Mutating a minibinder against a bacterial RES domain-containing protein

The target is a bacterial RES domain-containing protein, with the sequence: MKLYRLTKTRYLSSAWSGYGAREGGGRWNNVGVSMVYASETASLTMLEILVHLQSAATLDAYTLLCVEVPDGLIQWIDVTQLPENWRAAEAPAALREIGDAWISSGESVALRIPSALSPVEHNFLLNPDHPAFTELASRASHIPFMFDSRFGTAHS

The starting binder, 66 residues long, is the first working design: VKEEKEVAEQLVDLLEEAVHKFSPEDKKIFEKEKIALKKSSSKSNRDRIRKLFRALRKKYGLRFIF

The two are predicted to dock like this:
């Protein structure tokens, strides 16, 4: 299965480390847990960036990464176990507990999670500490990307 | 090592995107730590940026992409 990740080109050498999430915490990881975030589609990863950008950041050069993860290394989250408020802007602690537990389990390279931004597409968590991860990430394709200039001219 | 330096710079960039939300005091603290990191990407300076990032993320309810 092809999964997509968008990063600023100047940070490309750390794109697969999970260190940003480890240092800052994310929706699905506590501080101290290395995790890589990816999306089912290139458009969804672009949308995930756009909902947090100020206009100036859209002028940066990005790299669109595409990694192919074998289906046997992908698990699906049980969405029936999610708290009702899982879509909240501030993620409930239960999401971080789920992500942390999955990382420490070592059971798969990827975990399919629902997207708060798309009702029919999924995001994926990637475990940079999984034995198969480094080889899969080393094969990822790299596509130069820049946001359309019209996003940078958003008038509000 | 190189990756850790890049991550510290990434955290600074993310805070810059949200700086308009910060109090004047928090802006001064951020500017001080940003200048220190530019002068030297030491472990001490990276650790202070990391701690500041987590504090400001919590204080202002910021959501970031990694």
């Amino acid at each position: 299965m092809k999964l997509y990740r968008l990063t600023k080109t100047r940070y490309l050498s750390s794109a697969w480390s999970g260190y940003g999430a480890r240092e800052g915490g994310g929706r699905w990881n506590n501080v101290g847990v290395s995790m890589v975030y990816a999306s089912e589609t290139a458009s969804l990863t672009m949308l995930e960036i756009l909902v947090h950008l100020q206009s100036a950041a859209t002028l940066d050069a990005y790299t669109l990464l595409c990694v192919e993860v074998p289906d046997g290394l992908i698990q699906w989250i049980d969405v029936t176990q999610l708290p009702e408020n899982w879509r909240a802007a501030e993620a409930p602690a239960a999401l971080r507990e789920i992500g942390d537990a999955w990382i420490s389990s070592g059971e798969s390279v990827a975990l399919r999670i629902p997207s708060a931004l798309s009702p029919v597409e999924h995001n994926f968590l990637l475990n940079p500490d999984h034995p198969a991860f480094t080889e899969l990430a080393s094969r990822a394709s790299h596509i130069p990307f820049m946001f359309d200039s019209r996003f940078g001219t958003a008038h509000s | 090592v190189k990756e850790e330096k890049e991550v510290a710079e990434q955290l600074v960039d993310l805070l810059e995107e949200a700086v308009h939300k910060f109090s004047p005091e928090d802006k001064k603290i951020f500017e001080k730590e940003k200048i220190a990191l530019k002068k030297s990407s030491s472990k001490s300076n990276r650790d202070r940026i990391r701690k500041l990032f987590r504090a400001l993320r919590k204080k202002y309810g910021l959501r970031f992409i990694f």

All structures and binding outcomes here are computed predictions, with no experimental measurement behind them.

Trial 1. By your best estimate, does E to N at position 6 of the binder strengthen, weaken or preserve binding?

Prediction: Weakens it. In the binder's first helix, E6 rests against target Y11 and hydrogen-bonds to target S13 and S14. The shorter, uncharged asparagine may be unable to do the same, but the variant yields no reliable bound structure to inspect. The starting design stays.

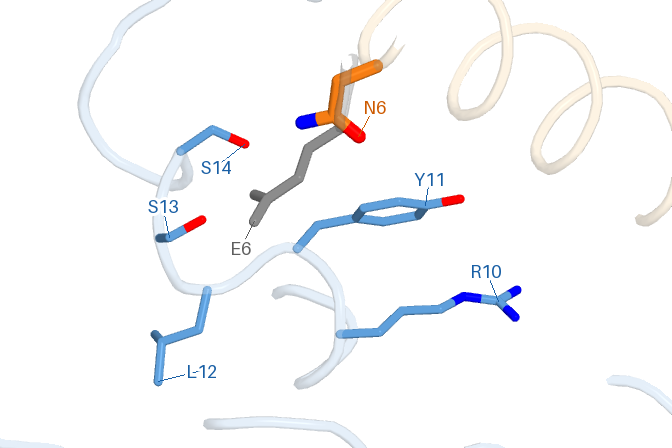
E to N at position 6 near target Y11, S13 and S14, with the old side chain gray, the new one orange and target residues blue. Only one of the repeated predictions is pictured each time, with dashes for its possible hydrogen bonds; the description keeps to bonds found in a majority of the models.

Trial 2. Is I to V at position 65 predicted to strengthen or weaken binding?

Prediction: Neither; binding stays about the same. In the binder's tail loop, I65 lies against target E48, which the smaller valine only grazes. That contact seems to matter little, and I65 stays.

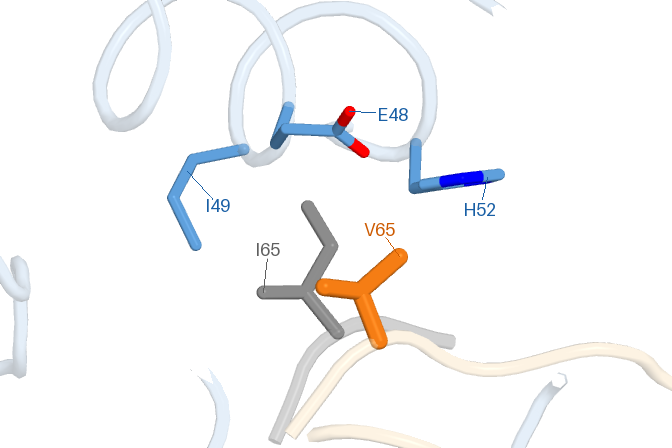
I to V at position 65, with target E48, I49 and H52.

Trial 3. Pick the word for binding after E to R at position 9: stronger or weaker?

Prediction: Neither; about equal. Both side chains merely brush target Y11 from the first helix, which may be why reversing the charge is harmless. Binder R57 gains a hydrogen bond to the backbone of target G25, without evident benefit. E9 stays.

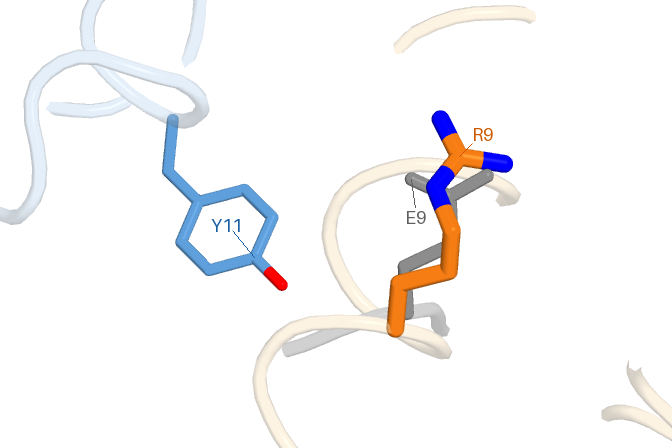
E to R at position 9, with target Y11.

Trial 4. Does G to R at position 61 make the association less stable?

Prediction: No, it becomes more stable. G61, in the tail loop, has no lasting target contact, while arginine just reaches target E90. Binder E4 also gains contact with target Y19 and a salt bridge to target R22, though binder R63 loses a backbone hydrogen bond to target H52. Charge attraction may help, but the cause is uncertain. R61 joins the working design.

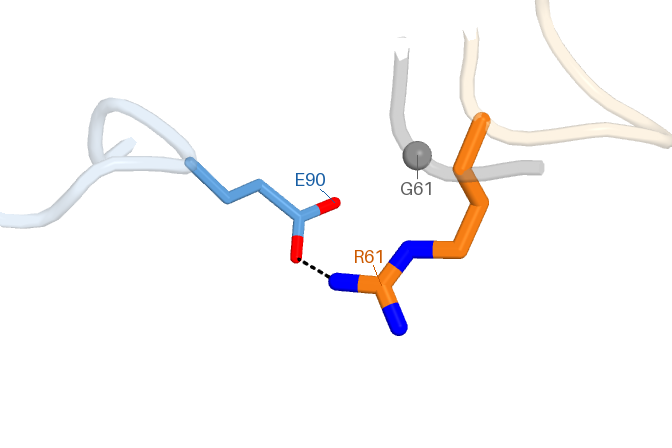
G to R at position 61, with target E90.

Trial 5. With E to V at position 3, does the binder gain or lose affinity?

Prediction: Neither; affinity is conserved. Near the start of the first helix, E3 touches target S14 and Y19. Valine keeps the Y19 contact, which apparently suffices here, even though binder E4 loses its salt bridge to target R22. E3 stays.

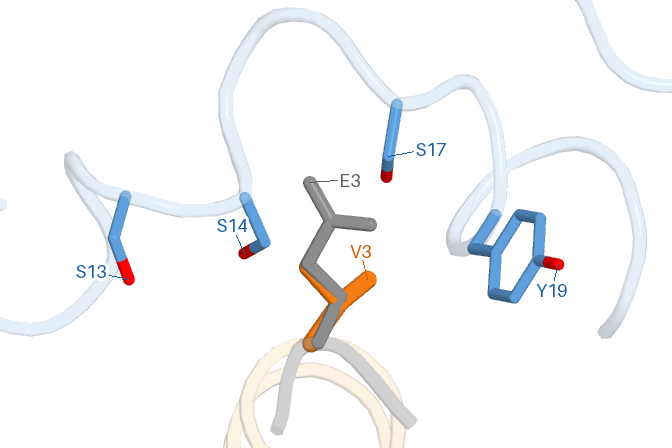
E to V at position 3, with target S14 and Y19.

Trial 6. Is E to G at position 4 tolerated without loss of affinity?

Prediction: No, affinity is lost. Glycine gives up E4's contacts with target Y19 and R22. The R22 salt bridge was dispensable in trial 5, so the lost Y19 contact or glycine's tendency to loosen helices is a likelier cause. E4 stays.

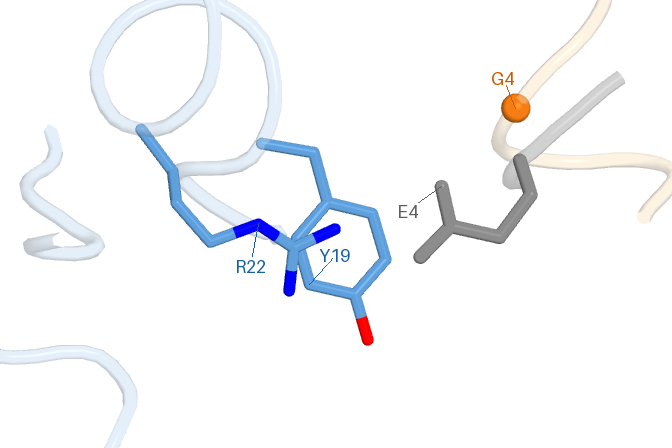
E to G at position 4, with target Y19 and R22.

Trial 7. Would you estimate that E to K at position 6 strengthens, weakens or preserves binding?

Prediction: Weakens it. Lysine trades E6's contacts with target Y11, S13 and S14 for a hydrogen bond to the backbone of target R10. Like asparagine, it lacks the carboxylate that seems to suit those serines. E6 stays.

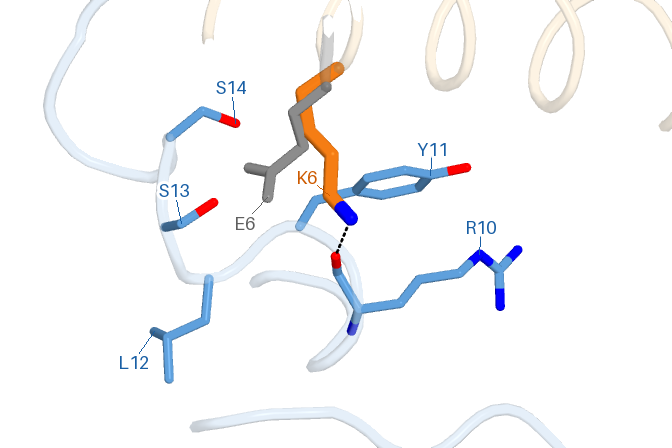
E to K at position 6, with target R10, Y11, S13 and S14.

Trial 8. Is F to L at position 53 predicted to strengthen or weaken binding?

Prediction: Weaken it. F53, in the binder's third helix, covers target G24, whereas leucine hardly reaches it. Glycine leaves its backbone exposed, and a broad, flat ring probably fits that surface better. F53 stays.

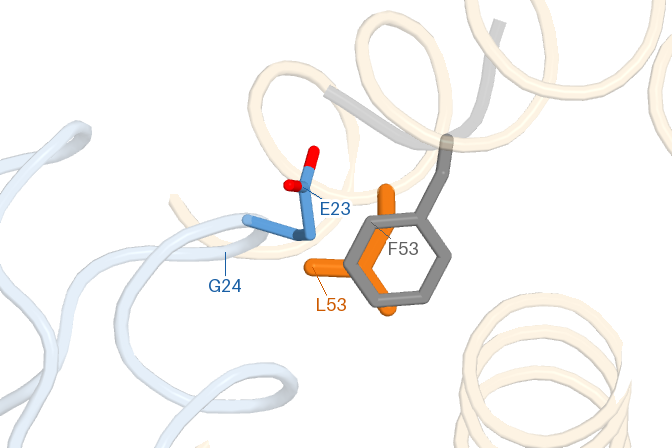
F to L at position 53, with target E23 and G24.

Trial 9. After Q to V at position 10, is binding stronger or weaker?

Prediction: Much stronger. In the first helix, Q10 leans on target Y11, but valine sits against target Y19. Binder E6 also meets Y19, binder V7 meets target E23, and binder E3 takes over the salt bridge to target R22 from E4. A compact nonpolar side chain appears to let the helix settle around the tyrosine ring. V10 joins the working design.

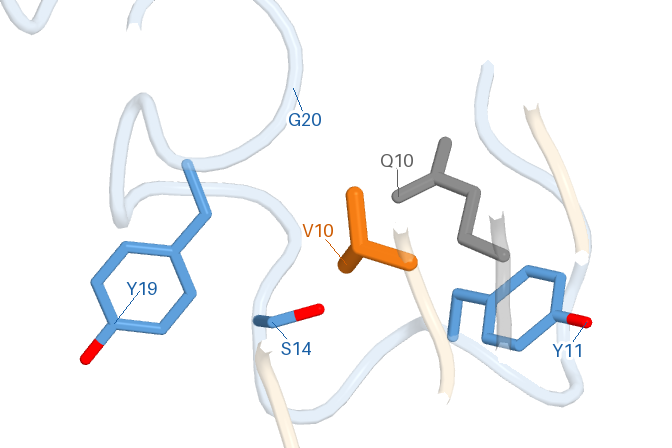
Q to V at position 10, with target Y11, S14, Y19 and G20.

Trial 10. Does F to H at position 66 make the association less stable?

Prediction: No, it becomes more stable. F66, the binder's last residue, nestles among target G20, A21, G25, G26 and Y37. Histidine stays against G20, A21 and Y37, and hydrogen-bonds to the G25 backbone, with a backbone hydrogen bond to target R5 as well. A polar ring plausibly suits this backbone-lined pocket, although binder E17 loses its salt bridge to target K8. H66 joins the working design.

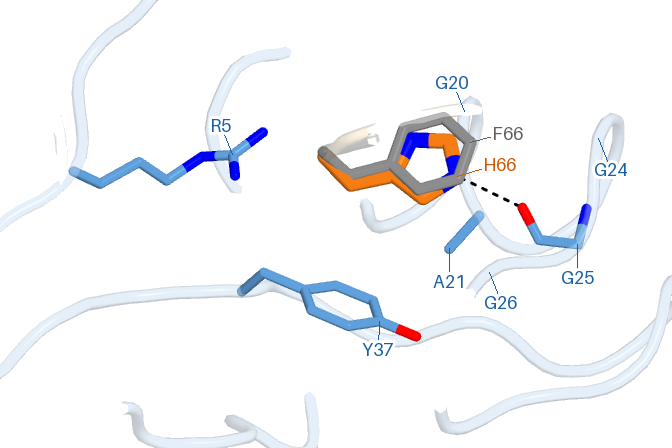
F to H at position 66, with target R5, G20, A21, G25 and Y37.

Trial 11. Does R to V at position 50 gain or lose affinity?

Prediction: It loses affinity. R50, in the third helix, has no persistent target contact at this stage, and valine only skims target Y19, so direct contacts do not explain the loss. The effect may be indirect, since binder E3 and E6 leave Y19 and E3 releases target R22. R50 stays.

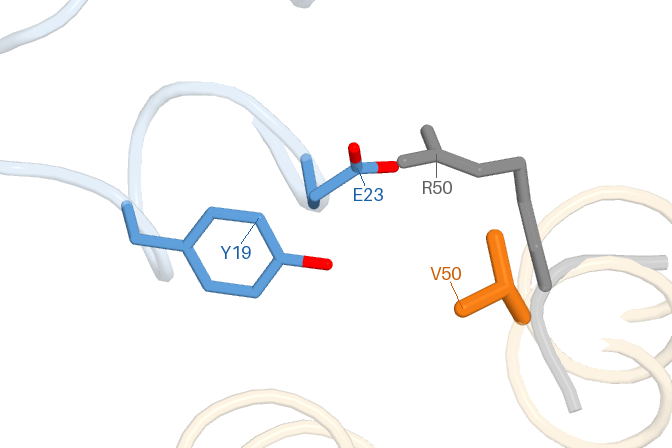
R to V at position 50, with target Y19 and E23.

Trial 12. Is I to E at position 65 tolerated without loss of affinity?

Prediction: No, affinity drops. I65 now rests on target H52, while glutamate instead forms a salt bridge with target R27. Binder H66 loses its contacts with target R5 and G20, suggesting that the new pairing pulls the tail out of place. I65 stays.

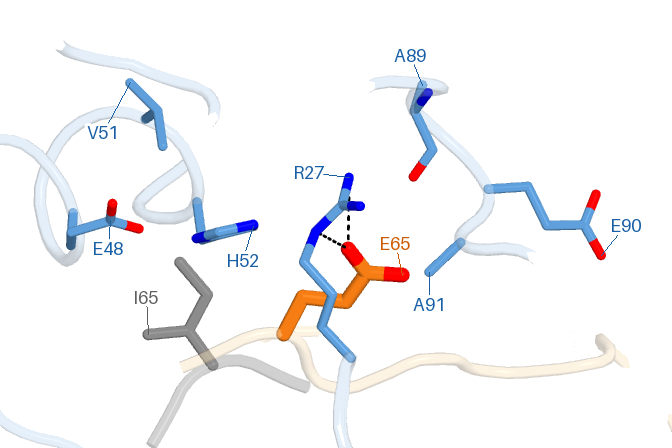
I to E at position 65, with target R27, E48 and H52.

Trial 13. In the present working design, does E to V at position 3 strengthen, weaken or preserve binding?

Prediction: Weakens it greatly. E3 now touches target Y19 and holds the salt bridge to target R22. Valine keeps neither, and binder E6 and V10 also leave Y19. This mutation was neutral in trial 5, so its cost probably reflects the role E3 has acquired since. E3 stays.

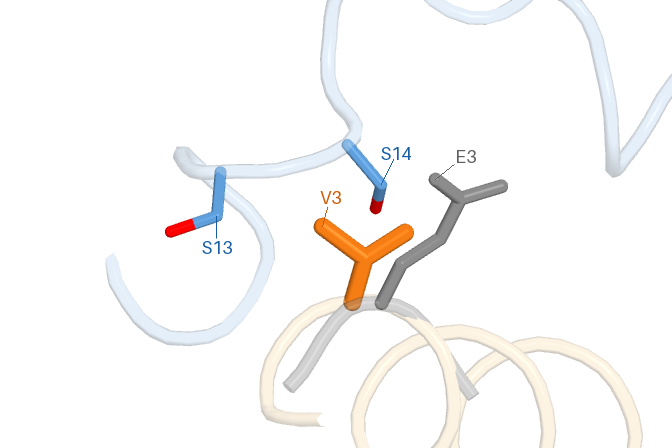
E to V at position 3, with target S13 and S14 and the old binder laid onto the new pose.

Trial 14. Is L to F at position 11 predicted to strengthen or weaken binding?

Prediction: Weaken it greatly. Both side chains touch target E23 from the first helix, but with phenylalanine the binder shifts. Binder E6 and V10 move from target Y19 to target Y11, and binder E3 loses target R22. The ring is probably too bulky here. L11 stays.

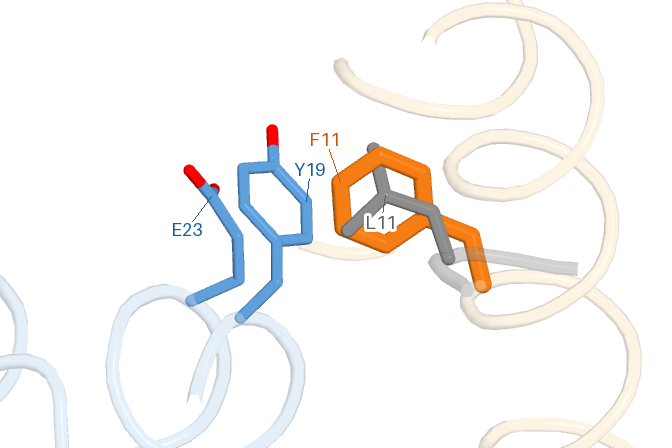
L to F at position 11, with target Y19 and E23.

Trial 15. With I to V at position 65 in the present working design, is binding stronger or weaker?

Prediction: Neither; about equal. Valine keeps isoleucine's contact with target H52, so either branched nonpolar side chain seems adequate. I65 stays.

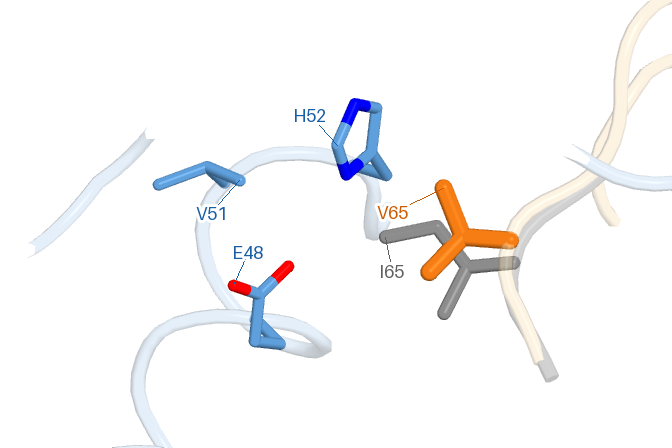
I to V at position 65, with target E48, V51 and H52.

Trial 16. Does E to M at position 9 make the association less stable?

Prediction: No, stability is about the same. E9 now lies against target Y11, and methionine touches it only lightly. As with arginine earlier, the position appears permissive. E9 stays.

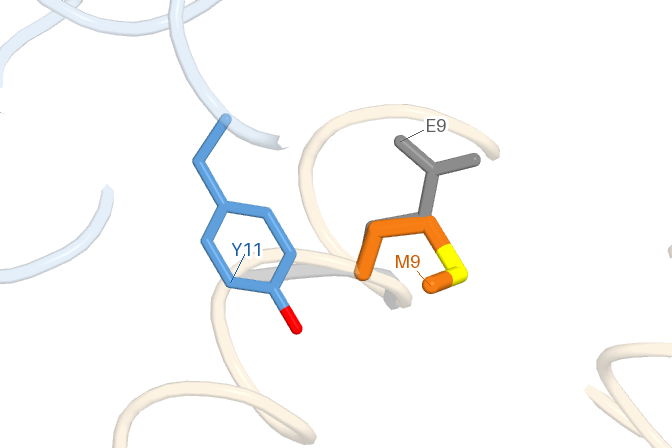
E to M at position 9, with target Y11.

Trial 17. Does the present working design gain or lose affinity with E to N at position 6?

Prediction: It loses a great deal. E6 now rests on target Y19, and asparagine again leaves the binder without a dependable placement. Glutamate seems to matter in both arrangements, so the earlier serine hydrogen bonds cannot be the whole explanation. E6 stays.

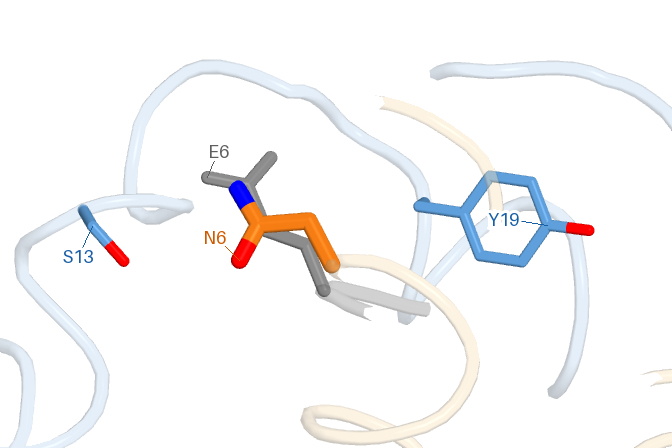
E to N at position 6, with target S13 and Y19.

Trial 18. Is E to R at position 17 tolerated without loss of affinity?

Prediction: No, affinity falls sharply. E17, in the first helix, no longer has a steady target partner, and arginine only grazes target Q54. Yet the binder shifts, and its E3 and E6 leave target Y19. Repulsion from target K8, E17's former partner, is possible, but the contacts do not establish it. E17 stays.

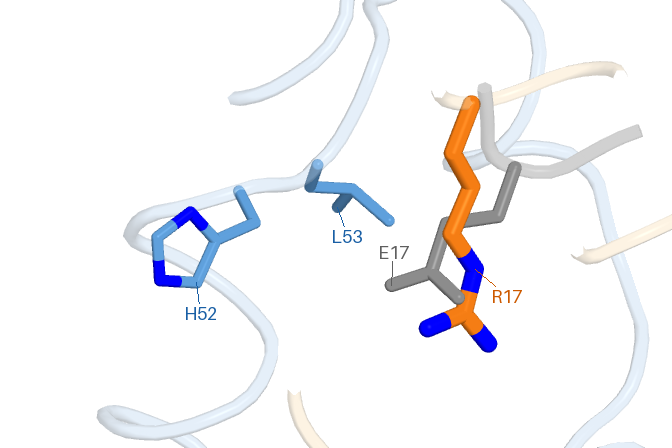
E to R at position 17, with target H52 and L53.

Trial 19. By your estimate, does V to E at position 10 strengthen, weaken or preserve binding?

Prediction: Weakens it greatly. Glutamate abandons target Y19 for target Y11, where glutamine sat. Binder E3, E6 and V7 lose the contacts they gained in trial 9, and new salt bridges elsewhere do not compensate. Long polar side chains seem ill suited to this spot. V10 stays.

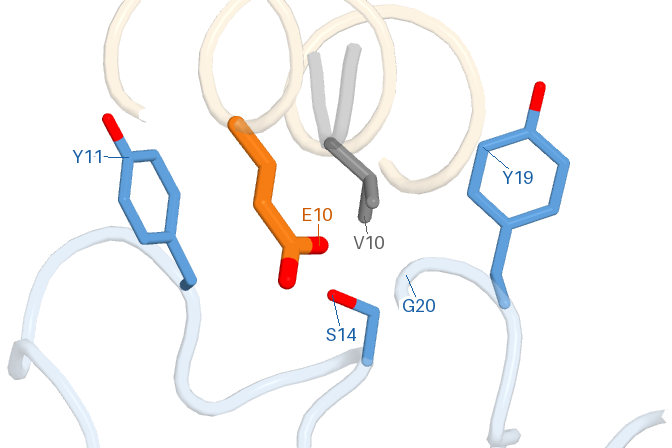
V to E at position 10, with target Y11, S14, Y19 and G20.

The best design combines G to R at position 61, Q to V at position 10 and F to H at position 66. It has a confidently modelled interface and is predicted to bind far better than the starting design.

Its sequence is: VKEEKEVAEVLVDLLEEAVHKFSPEDKKIFEKEKIALKKSSSKSNRDRIRKLFRALRKKYRLRFIH

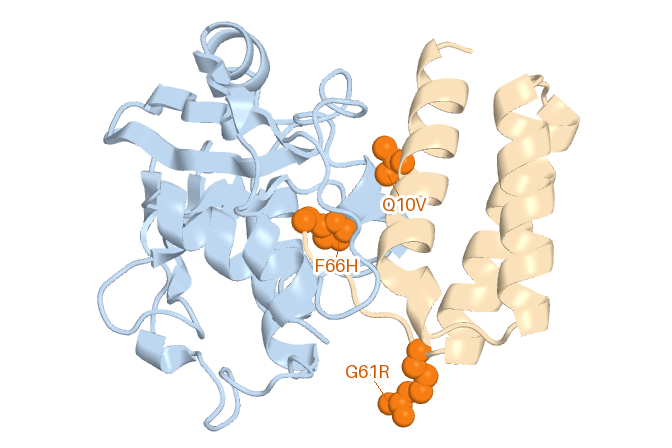
The final complex, with the target pale blue, the binder pale orange and the side chains that differ from the start as orange spheres.

The predictions favor a binder whose first helix gathers around target Y19. That calls for a compact nonpolar residue at binder position 10, glutamate at 6, glutamate at 3 to pair with target R22, and leucine at 11 against target E23. Binder D13 and E16 add salt bridges to target K8 and R10, though neither was mutated.

They also favor a flat aromatic ring at binder position 53 over target G24, and arginine at 61. Position 65 suits isoleucine or valine against target H52, and position 66 suits histidine, whose ring can hydrogen-bond to the target's G25 backbone. Position 9 tolerates varied chemistry.

The same predictions argue against long polar residues at binder position 10, extra bulk at 11, glycine at 4 and glutamate at 65. They also discourage replacing E17 or R50 just because they lack steady contacts. Above all, avoid mutations that draw the first helix away from target Y19, a change that accompanies every large predicted loss for which a bound structure is available.